Interviewer: The target is a bacterial ribonuclease P protein component: MKGFRLEKRRILGGRNEFNEIFNHGRRVSSKHFLLLTQKAEESKFAFTVSRKIGGAVRRNFAKRRLREILRLNQERLPEKIHIILQAKPGFERTNFELLSEEFVVLLKKIKPIN

The starting binder is a nanobody, numbered sequentially along its chain: QVKLEESGGGLVQAGGSLRLSCAASERTLSDSDMAWFRQAPGAEREFVAVILPDGGTTYYADSVKGRFTISRDNAKVTVYLQMNNLKREDTAVYFCAVDDDVYALLLGSEDNYWGQGTQVTVSS

A model of the two together, with the target as the first chain:
């Protein structure tokens, strides 16, 4: 449970990582999530929140909910993957359980890494 | 109200060059990440290049690397795309995009600030 901590080295941001995901990343989306994924040598994550959700307080809250949703679903994630995950407008007004269910469905759109 | 205005598109022969510009209406965008995307007829919009506020950190699509150079003028809040050795496959509408979150630009998010586009047509 605590092993899915966002350490600095697990944050997507290296030059090669940006080049790979810019050129080869695959987009999938749902009503409240936009996801960009790329096969990788180790798992790394980044989170962003639509500016339409509001100011810094609301966006920080939404970002914490995003991280929690990813953490609770870590067993459903492919291994060795880079993921950029965005909360879309409406996310902030949607029940957490419904968002979690939506996210599980979204993950089924990601092709198996193997 | 944020406005992005692209210019510099047009018709050019293969092997030729064009320089695109995109000026932002808001000074506050001088700290933003700036990018170019393009969309050919019947295709999805695709990433071309991005430049971070420091003016030195850039990333390019593989298909344009070595031929295109992105640059910016923060005083004018303007991003440029120098396009050299143009090929027929470079024919597209080119859009500038601006966001203060490089991840939102990576995603091609609809809530980025987007320009209206400028047509580039490369003839053989």
């Amino acid at each position: 449970m605590k092993g899915f901590r966002l350490e600095k080295r697990r944050i997507l941001g290296g030059r090669n990582e940006f080049n790979e995901i810019f050129n080869h990343g695959r987009r999938v989306s749902s009503k409240h999530f936009l996801l960009l994924t790329q096969k990788a040598e180790e798992s790394k994550f980044a989170f962003t929140v639509s500016r339409k959700i509001g100011g810094a307080v609301r966006r920080n809250f939404a970002k914490r909910r995003l991280r929690e949703i990813l953490r609770l679903n870590q067993e459903r994630l492919p291994e060795k993957i880079h993921i950029i995950l965005q909360a879309k407008p409406g996310f902030e007004r949607t029940n957490f359980e419904l968002l979690s269910e939506e996210f599980v469905v979204l993950l089924k759109k990601i092709k198996p890494i193997n | 109200q944020v406005k992005l205005e692209e210019s510099g598109g047009g018709l050019v022969q293969a092997g030729g060059s064009l320089r695109l510009s995109c000026a932002a209406s808001e000074r506050t965008l001088s700290d933003s990440d700036m990018a170019w995307f393009r969309q050919a007829p019947g295709a999805e919009r695709e990433f071309v290049a991005v430049i971070l506020p420091d003016g030195g950190t850039t990333y390019y699509a593989d298909s344009v690397k070595g031929r295109f150079t992105i640059s910016r003028d923060n005083a004018k809040v303007t991003v440029y795309l120098q396009m050299n050795n143009l090929k027929r496959e470079d024919t597209a509408v080119y859009f500038c995009a601006v966001d203060d979150d490089v991840y939102a630009l990576l995603l091609g998010s609809e809530d980025n600030y987007w320009g209206q586009g400028t047509q580039v047509t490369v003839s053989s």

Where do they meet?

Designer: The binder's CDR3 lies across target strands bearing Leu34, Leu36, Thr48 and Ile84, and reaches Arg51 and Lys52. CDR2 and nearby framework meet a target helix carrying Arg15, Phe18, Phe22 and Asn23. Every structure and change in binding here is computed, not measured.

Interviewer: The first trial makes D101H and L106Y. The binder's Asp101 hydrogen-bonds to target Thr48, while its Leu106 packs against Phe18, Ile21, Phe22 and Ile84. Might this variant be expected to bind more poorly?

Designer: Yes, far poorer binding is expected, and no reliable pose emerges. Tyrosine may crowd that hydrophobic patch, or histidine may miss the hydrogen bond. The starting design stays as the template, our running best.

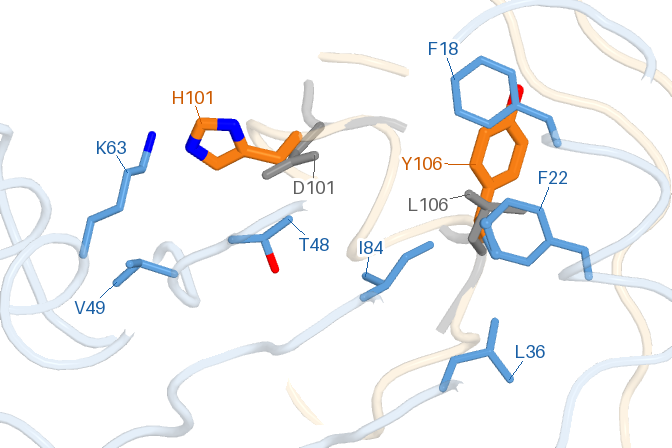
L106Y and D101H near target Phe18, Phe22 and Thr48, with old side chains gray, new ones orange and target residues blue. Dashes in these pictures mark polar contacts in a single prediction; the text counts only contacts that most of the models share.

Interviewer: Next come P53S and Y103I. Pro53 has no steady contact. Tyr103 hydrogen-bonds to the target's Leu12 backbone and rests against Phe18, Ala46, Thr48 and Ile84. What is your verdict?

Designer: Very unfavourable; predicted binding drops sharply, with no dependable pose. Isoleucine lacks both ring and hydroxyl, though losing proline could also loosen CDR2.

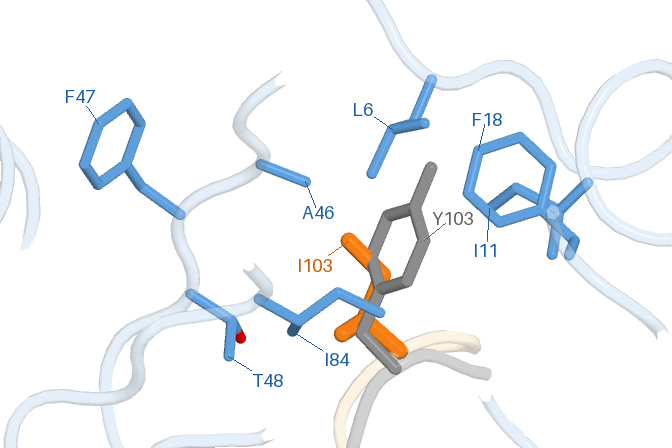
Y103I among target Phe18, Ala46, Thr48 and Ile84.

Interviewer: What would you expect from V50L with Y113W? Val50 touches target Phe22, and Tyr113 lies against target Arg51.

Designer: Probably no change in binding, so the template stays. Both replacements keep those contacts, presumably because one remains aliphatic and the other aromatic.

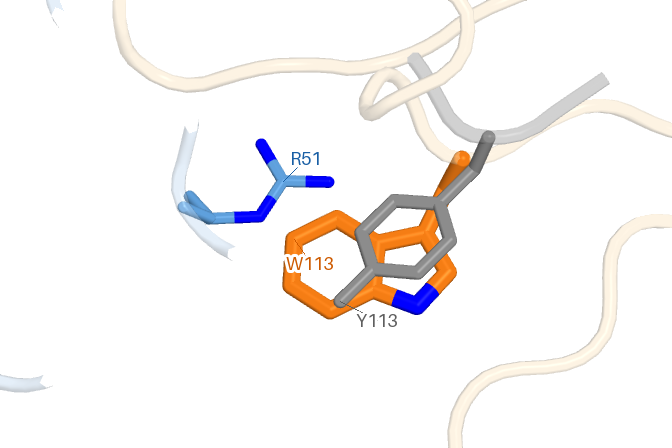
Y113W beside target Arg51.

Interviewer: Before I order D101Q with G108D, do they hurt binding? Asp101 bonds to target Thr48, and Gly108 grazes target Arg27.

Designer: Yes, predicted binding suffers badly, and the pose is uncertain. Glutamine is longer than aspartate and uncharged, while replacing glycine may strain the loop. Either could be responsible.

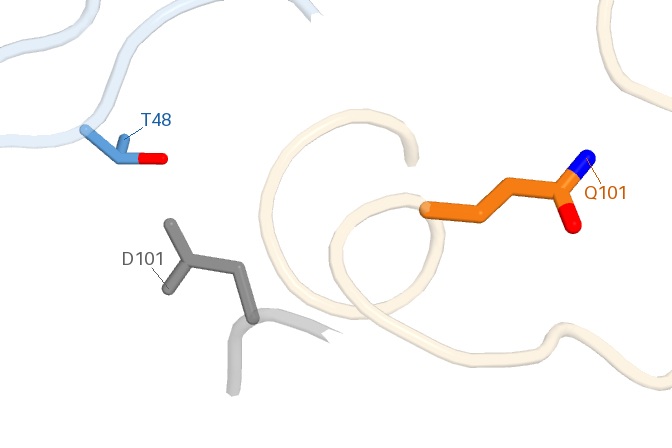
D101Q near target Thr48, laid onto the template's pose.

Interviewer: Take V50I and L106N. Val50 meets target Phe22, as does Leu106, which also covers Phe18, Ile21 and Ile84. Should binding be poorer?

Designer: Yes, much poorer in the prediction, with no convincing pose. I suspect the polar asparagine, a poor match for that oily surface, more than the conservative isoleucine.

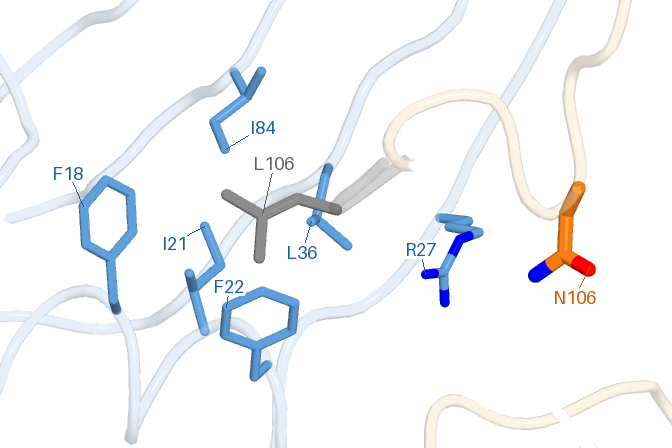
L106N near target Phe18, Ile21, Phe22 and Ile84, laid onto the template's pose.

Interviewer: Your verdict on L107I with D111Y? Leu107 packs on target Leu34, Leu35, Leu36, Ile84 and Gln86, with a backbone bond to Arg27. Asp111 hydrogen-bonds to target Ser50 and touches Lys52.

Designer: Strongly unfavourable; computed binding falls and no pose is trustworthy. Isoleucine branches nearer the backbone and may fit the strands badly, while tyrosine removes a negative charge from positive surroundings.

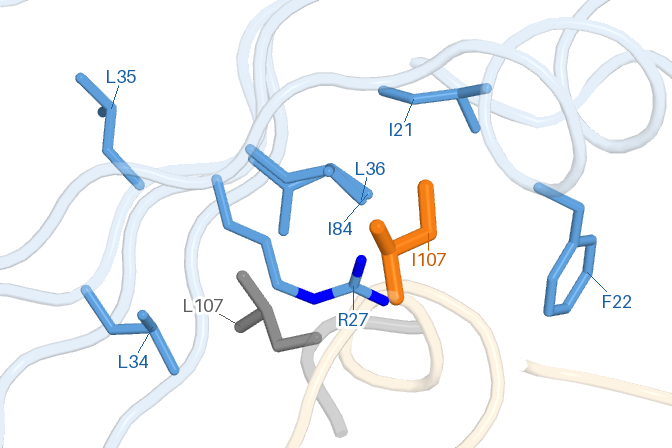
L107I near target Leu34, Leu36 and Ile84, laid onto the template's pose.

Interviewer: Neither Asp33 in CDR1 nor Thr57 in CDR2 steadily touches the target. What would D33P with T57R do?

Designer: Probably strengthen binding, and this becomes the template. Neither new residue makes a steady contact. Elsewhere, the binder's Asp111 gains target Pro89, and its Leu106 loses a backbone bond to Arg27. Proline might stiffen CDR1, but the contacts don't explain the gain.

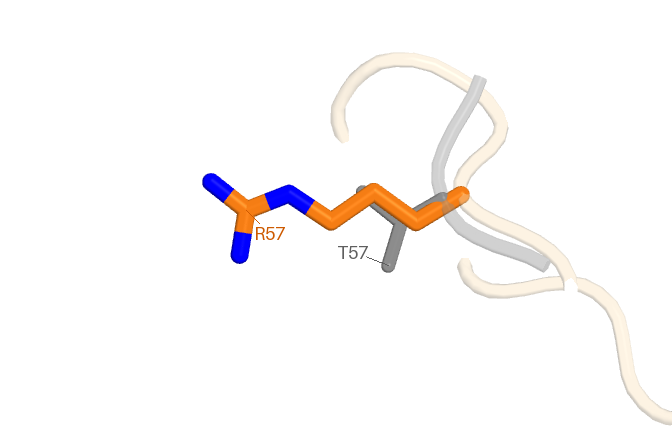
T57R, with no target residue close enough to draw.

Interviewer: On that template, do D101Y and S109A hurt? Asp101 hydrogen-bonds to target Thr48, and Ser109 to target Gln86.

Designer: Yes, a large loss is predicted, without a reliable pose. Alanine cannot make serine's side-chain bond, and tyrosine may be too bulky. Histidine, glutamine and tyrosine at 101 are all larger than aspartate, though each comes with another mutation.

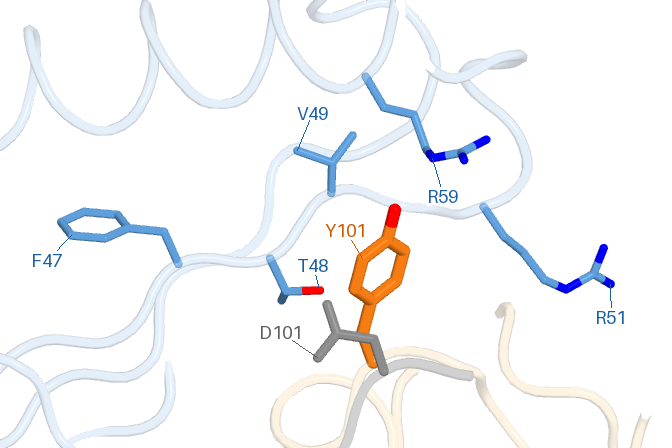
D101Y near target Thr48 and Arg51, laid onto the template's pose.

Interviewer: Now L107W and Y113L. Leu107 sits on the target's strands, and Tyr113 both packs against and hydrogen-bonds to target Arg51. Would you expect poorer binding?

Designer: Yes, far poorer binding is expected, and the placement is doubtful. Tryptophan may overfill the space by target Leu34 and Leu36, and leucine offers Arg51 neither ring nor hydroxyl.

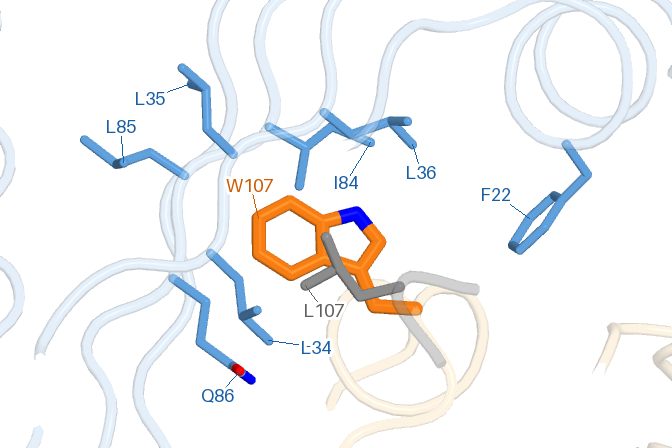
L107W among target Leu34, Leu36, Ile84 and Gln86.

Interviewer: How do you judge A104Y with D111Y? Ala104 brushes target Thr48 and Gln86. In this template Asp111 bonds to target Ser50 and Arg51, touches Pro89 and forms a salt bridge with Lys52.

Designer: Very unfavourable; modelled binding plunges, with no settled pose. Tyrosine at 111 cannot keep the salt bridge, and there may be little room for a ring at 104.

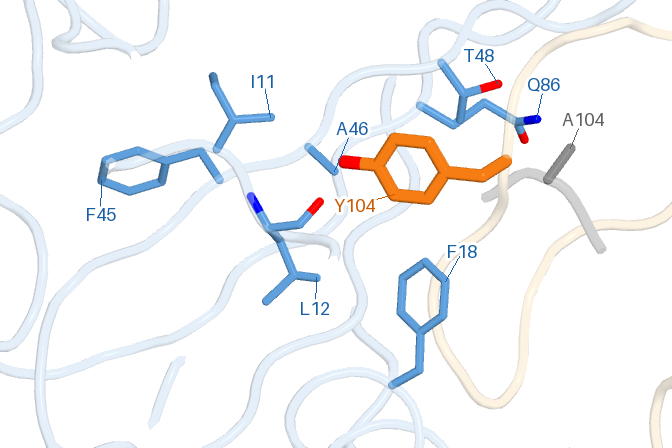
A104Y near target Thr48 and Gln86, laid onto the template's pose.

Interviewer: What should D99N and Y103E do? Asp99, initially salt-bridged to target Arg51, now only grazes it. Tyr103 still bonds to Leu12 and packs among Phe18, Ala46, Thr48 and Ile84.

Designer: Probably weaken binding greatly; no credible pose appears. Glutamate would put a charge into a largely nonpolar pocket, which seems costlier than neutralising Asp99.

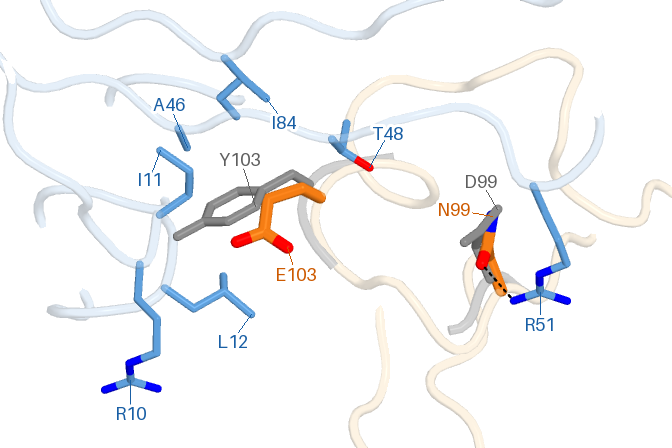
Y103E and D99N near target Leu12, Thr48, Arg51 and Ile84.

Interviewer: Before I order Y59W with Y103H, is there a cost? Tyr59 leans on target Arg15 and Phe18, and Tyr103 occupies that same pocket.

Designer: Yes, predicted binding suffers, though less drastically. Trp59 keeps both contacts and adds target Phe22. His103 retains Ala46, Thr48 and Ile84 and gains Ile11, but loses Phe18 and the Leu12 bond. Its smaller ring may only partly replace tyrosine.

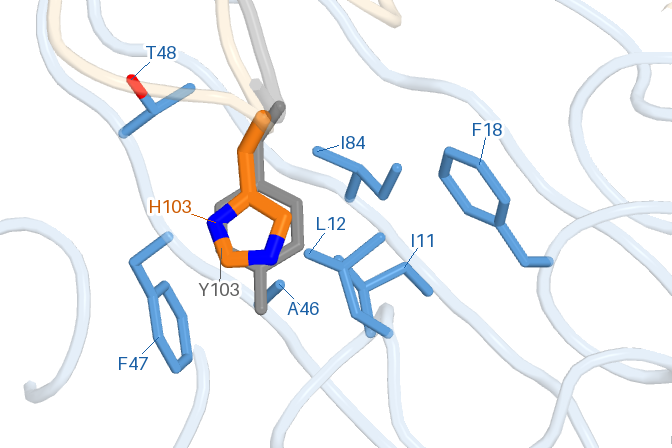
Y103H among target Ile11, Leu12, Phe18, Thr48 and Ile84.

Interviewer: Consider S30R with Y103I. Ser30 has no steady contact, while Tyr103 spans target Leu12, Phe18 and the strands. Might binding be poorer?

Designer: Yes, a steep fall is expected, with no dependable pose. Y103I fares this way with two different partners from outside the interface, which points toward the loss of tyrosine.

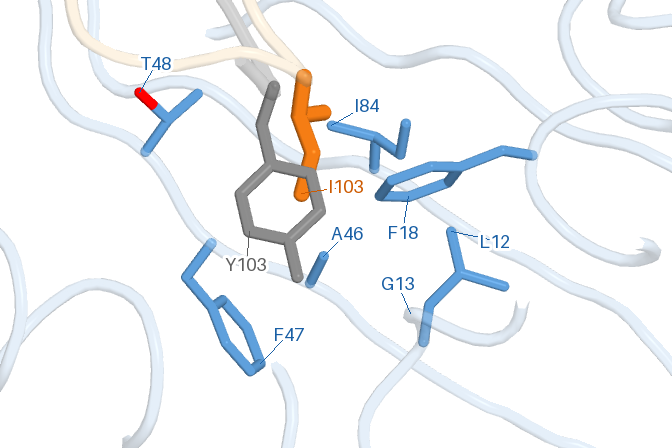
Y103I near target Leu12, Phe18 and Ile84, laid onto the template's pose.

Interviewer: And your verdict on Y59F with L107M? Tyr59 contacts target Arg15 and Phe18, and Leu107 covers the strands around Leu36.

Designer: Unfavourable; predicted binding goes down. Flexible Met107 keeps all of leucine's contacts, but Phe59 holds only Arg15. The binder's Val50 loses target Phe22 and its Leu106 loses Ile84, although its Asp62 gains a hydrogen bond to His24. Looser hydrophobic packing may be the cause.

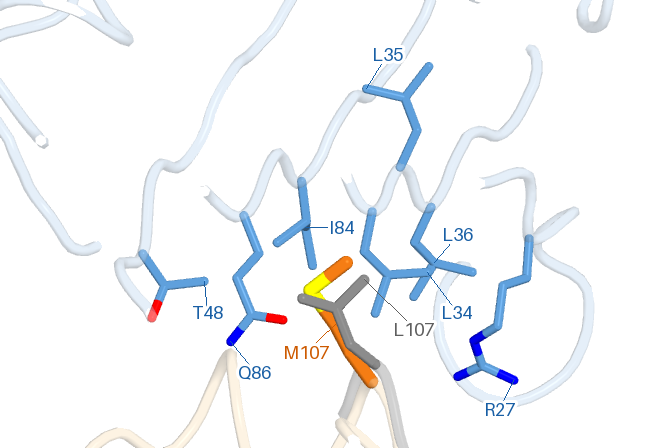
L107M against target Leu34, Leu36, Ile84 and Gln86.

Interviewer: What do you expect of D31R with V50L? Asp31 has no steady contact, and Val50 touches target Phe22.

Designer: Probably stronger binding, and both mutations join the template. Arg31 makes no steady contact, and Leu50 no longer holds Phe22, so the contacts offer no explanation. V50L is neutral in its earlier pairing, but that doesn't establish Arg31 as the cause.

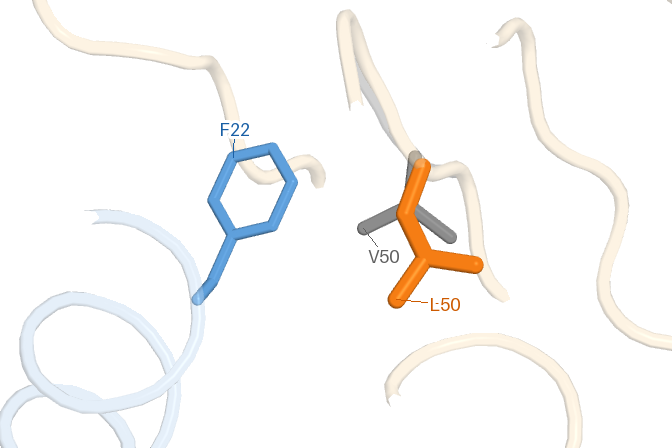
V50L near target Phe22.

Interviewer: Would G108Q with N112S hurt? Gly108 just reaches target Arg27, and Asn112 skims target Arg51.

Designer: No, the prediction is essentially neutral, so the template stands. Gln108 packs against Arg27, while Ser112 still only skims Arg51. Both positions seem peripheral, and glycine is evidently not indispensable at 108.

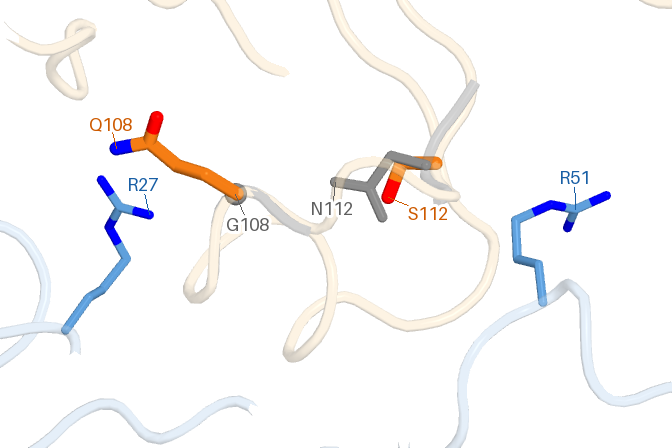
G108Q and N112S beside target Arg27 and Arg51.

Interviewer: Take Y103F with D111W. Tyr103 packs in its pocket and bonds to target Leu12, while Asp111 engages Ser50, Arg51, Lys52 and Pro89. Is poorer binding expected?

Designer: Yes, far poorer binding is predicted, without a trustworthy pose. Phenylalanine keeps the ring but drops the hydroxyl, and tryptophan forfeits the salt bridge to Lys52. The two effects cannot be separated.

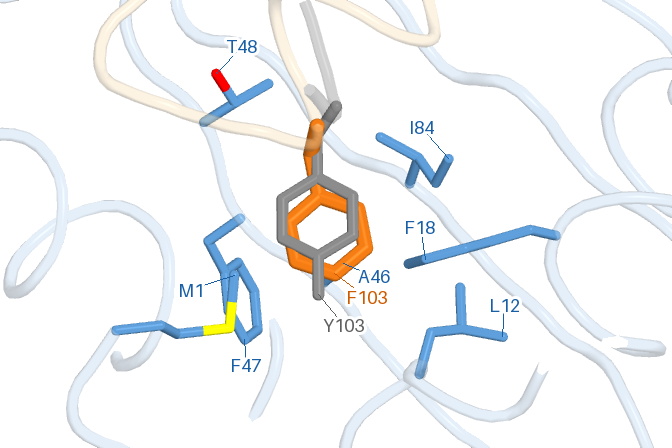
Y103F among target Leu12, Phe18, Thr48 and Ile84.

Interviewer: Which design comes out best overall?

Designer: The one carrying D31R, D33P, V50L and T57R: QVKLEESGGGLVQAGGSLRLSCAASERTLSRSPMAWFRQAPGAEREFVALILPDGGRTYYADSVKGRFTISRDNAKVTVYLQMNNLKREDTAVYFCAVDDDVYALLLGSEDNYWGQGTQVTVSS

It is predicted to bind far better than the start, with moderate confidence in the interface. Here the binder's Arg57 packs against target Arg15 despite their like charges, and its Thr58 makes a backbone hydrogen bond to that arginine.

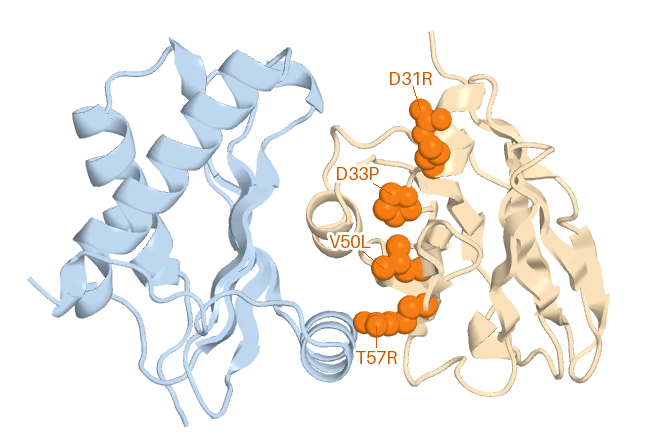
The final complex, target pale blue and binder pale orange, with side chains that differ from the start as orange spheres.

Interviewer: So what does this target want from a binder?

Designer: The predictions favor keeping the CDR3 core. That means tyrosine at 103, with a ring for target Phe18 and a hydroxyl for the Leu12 backbone, and leucines at 106 and 107 for the hydrophobic helix face and strands. Around them, they favor small polar groups: Asp101 for target Thr48, Ser109 for Gln86, and Asp111 for Ser50 and Lys52. The binder's Tyr59 suits target Arg15 and Phe18, and an aromatic at 113 suits Arg51.

They argue against bulky replacements at 101, 104 and 111, polar ones at 106, and reshaping 103 or 107. The predicted gains come from CDR1 and CDR2, outside that core. Since every mutation comes in a pair, each single-position preference remains an inference.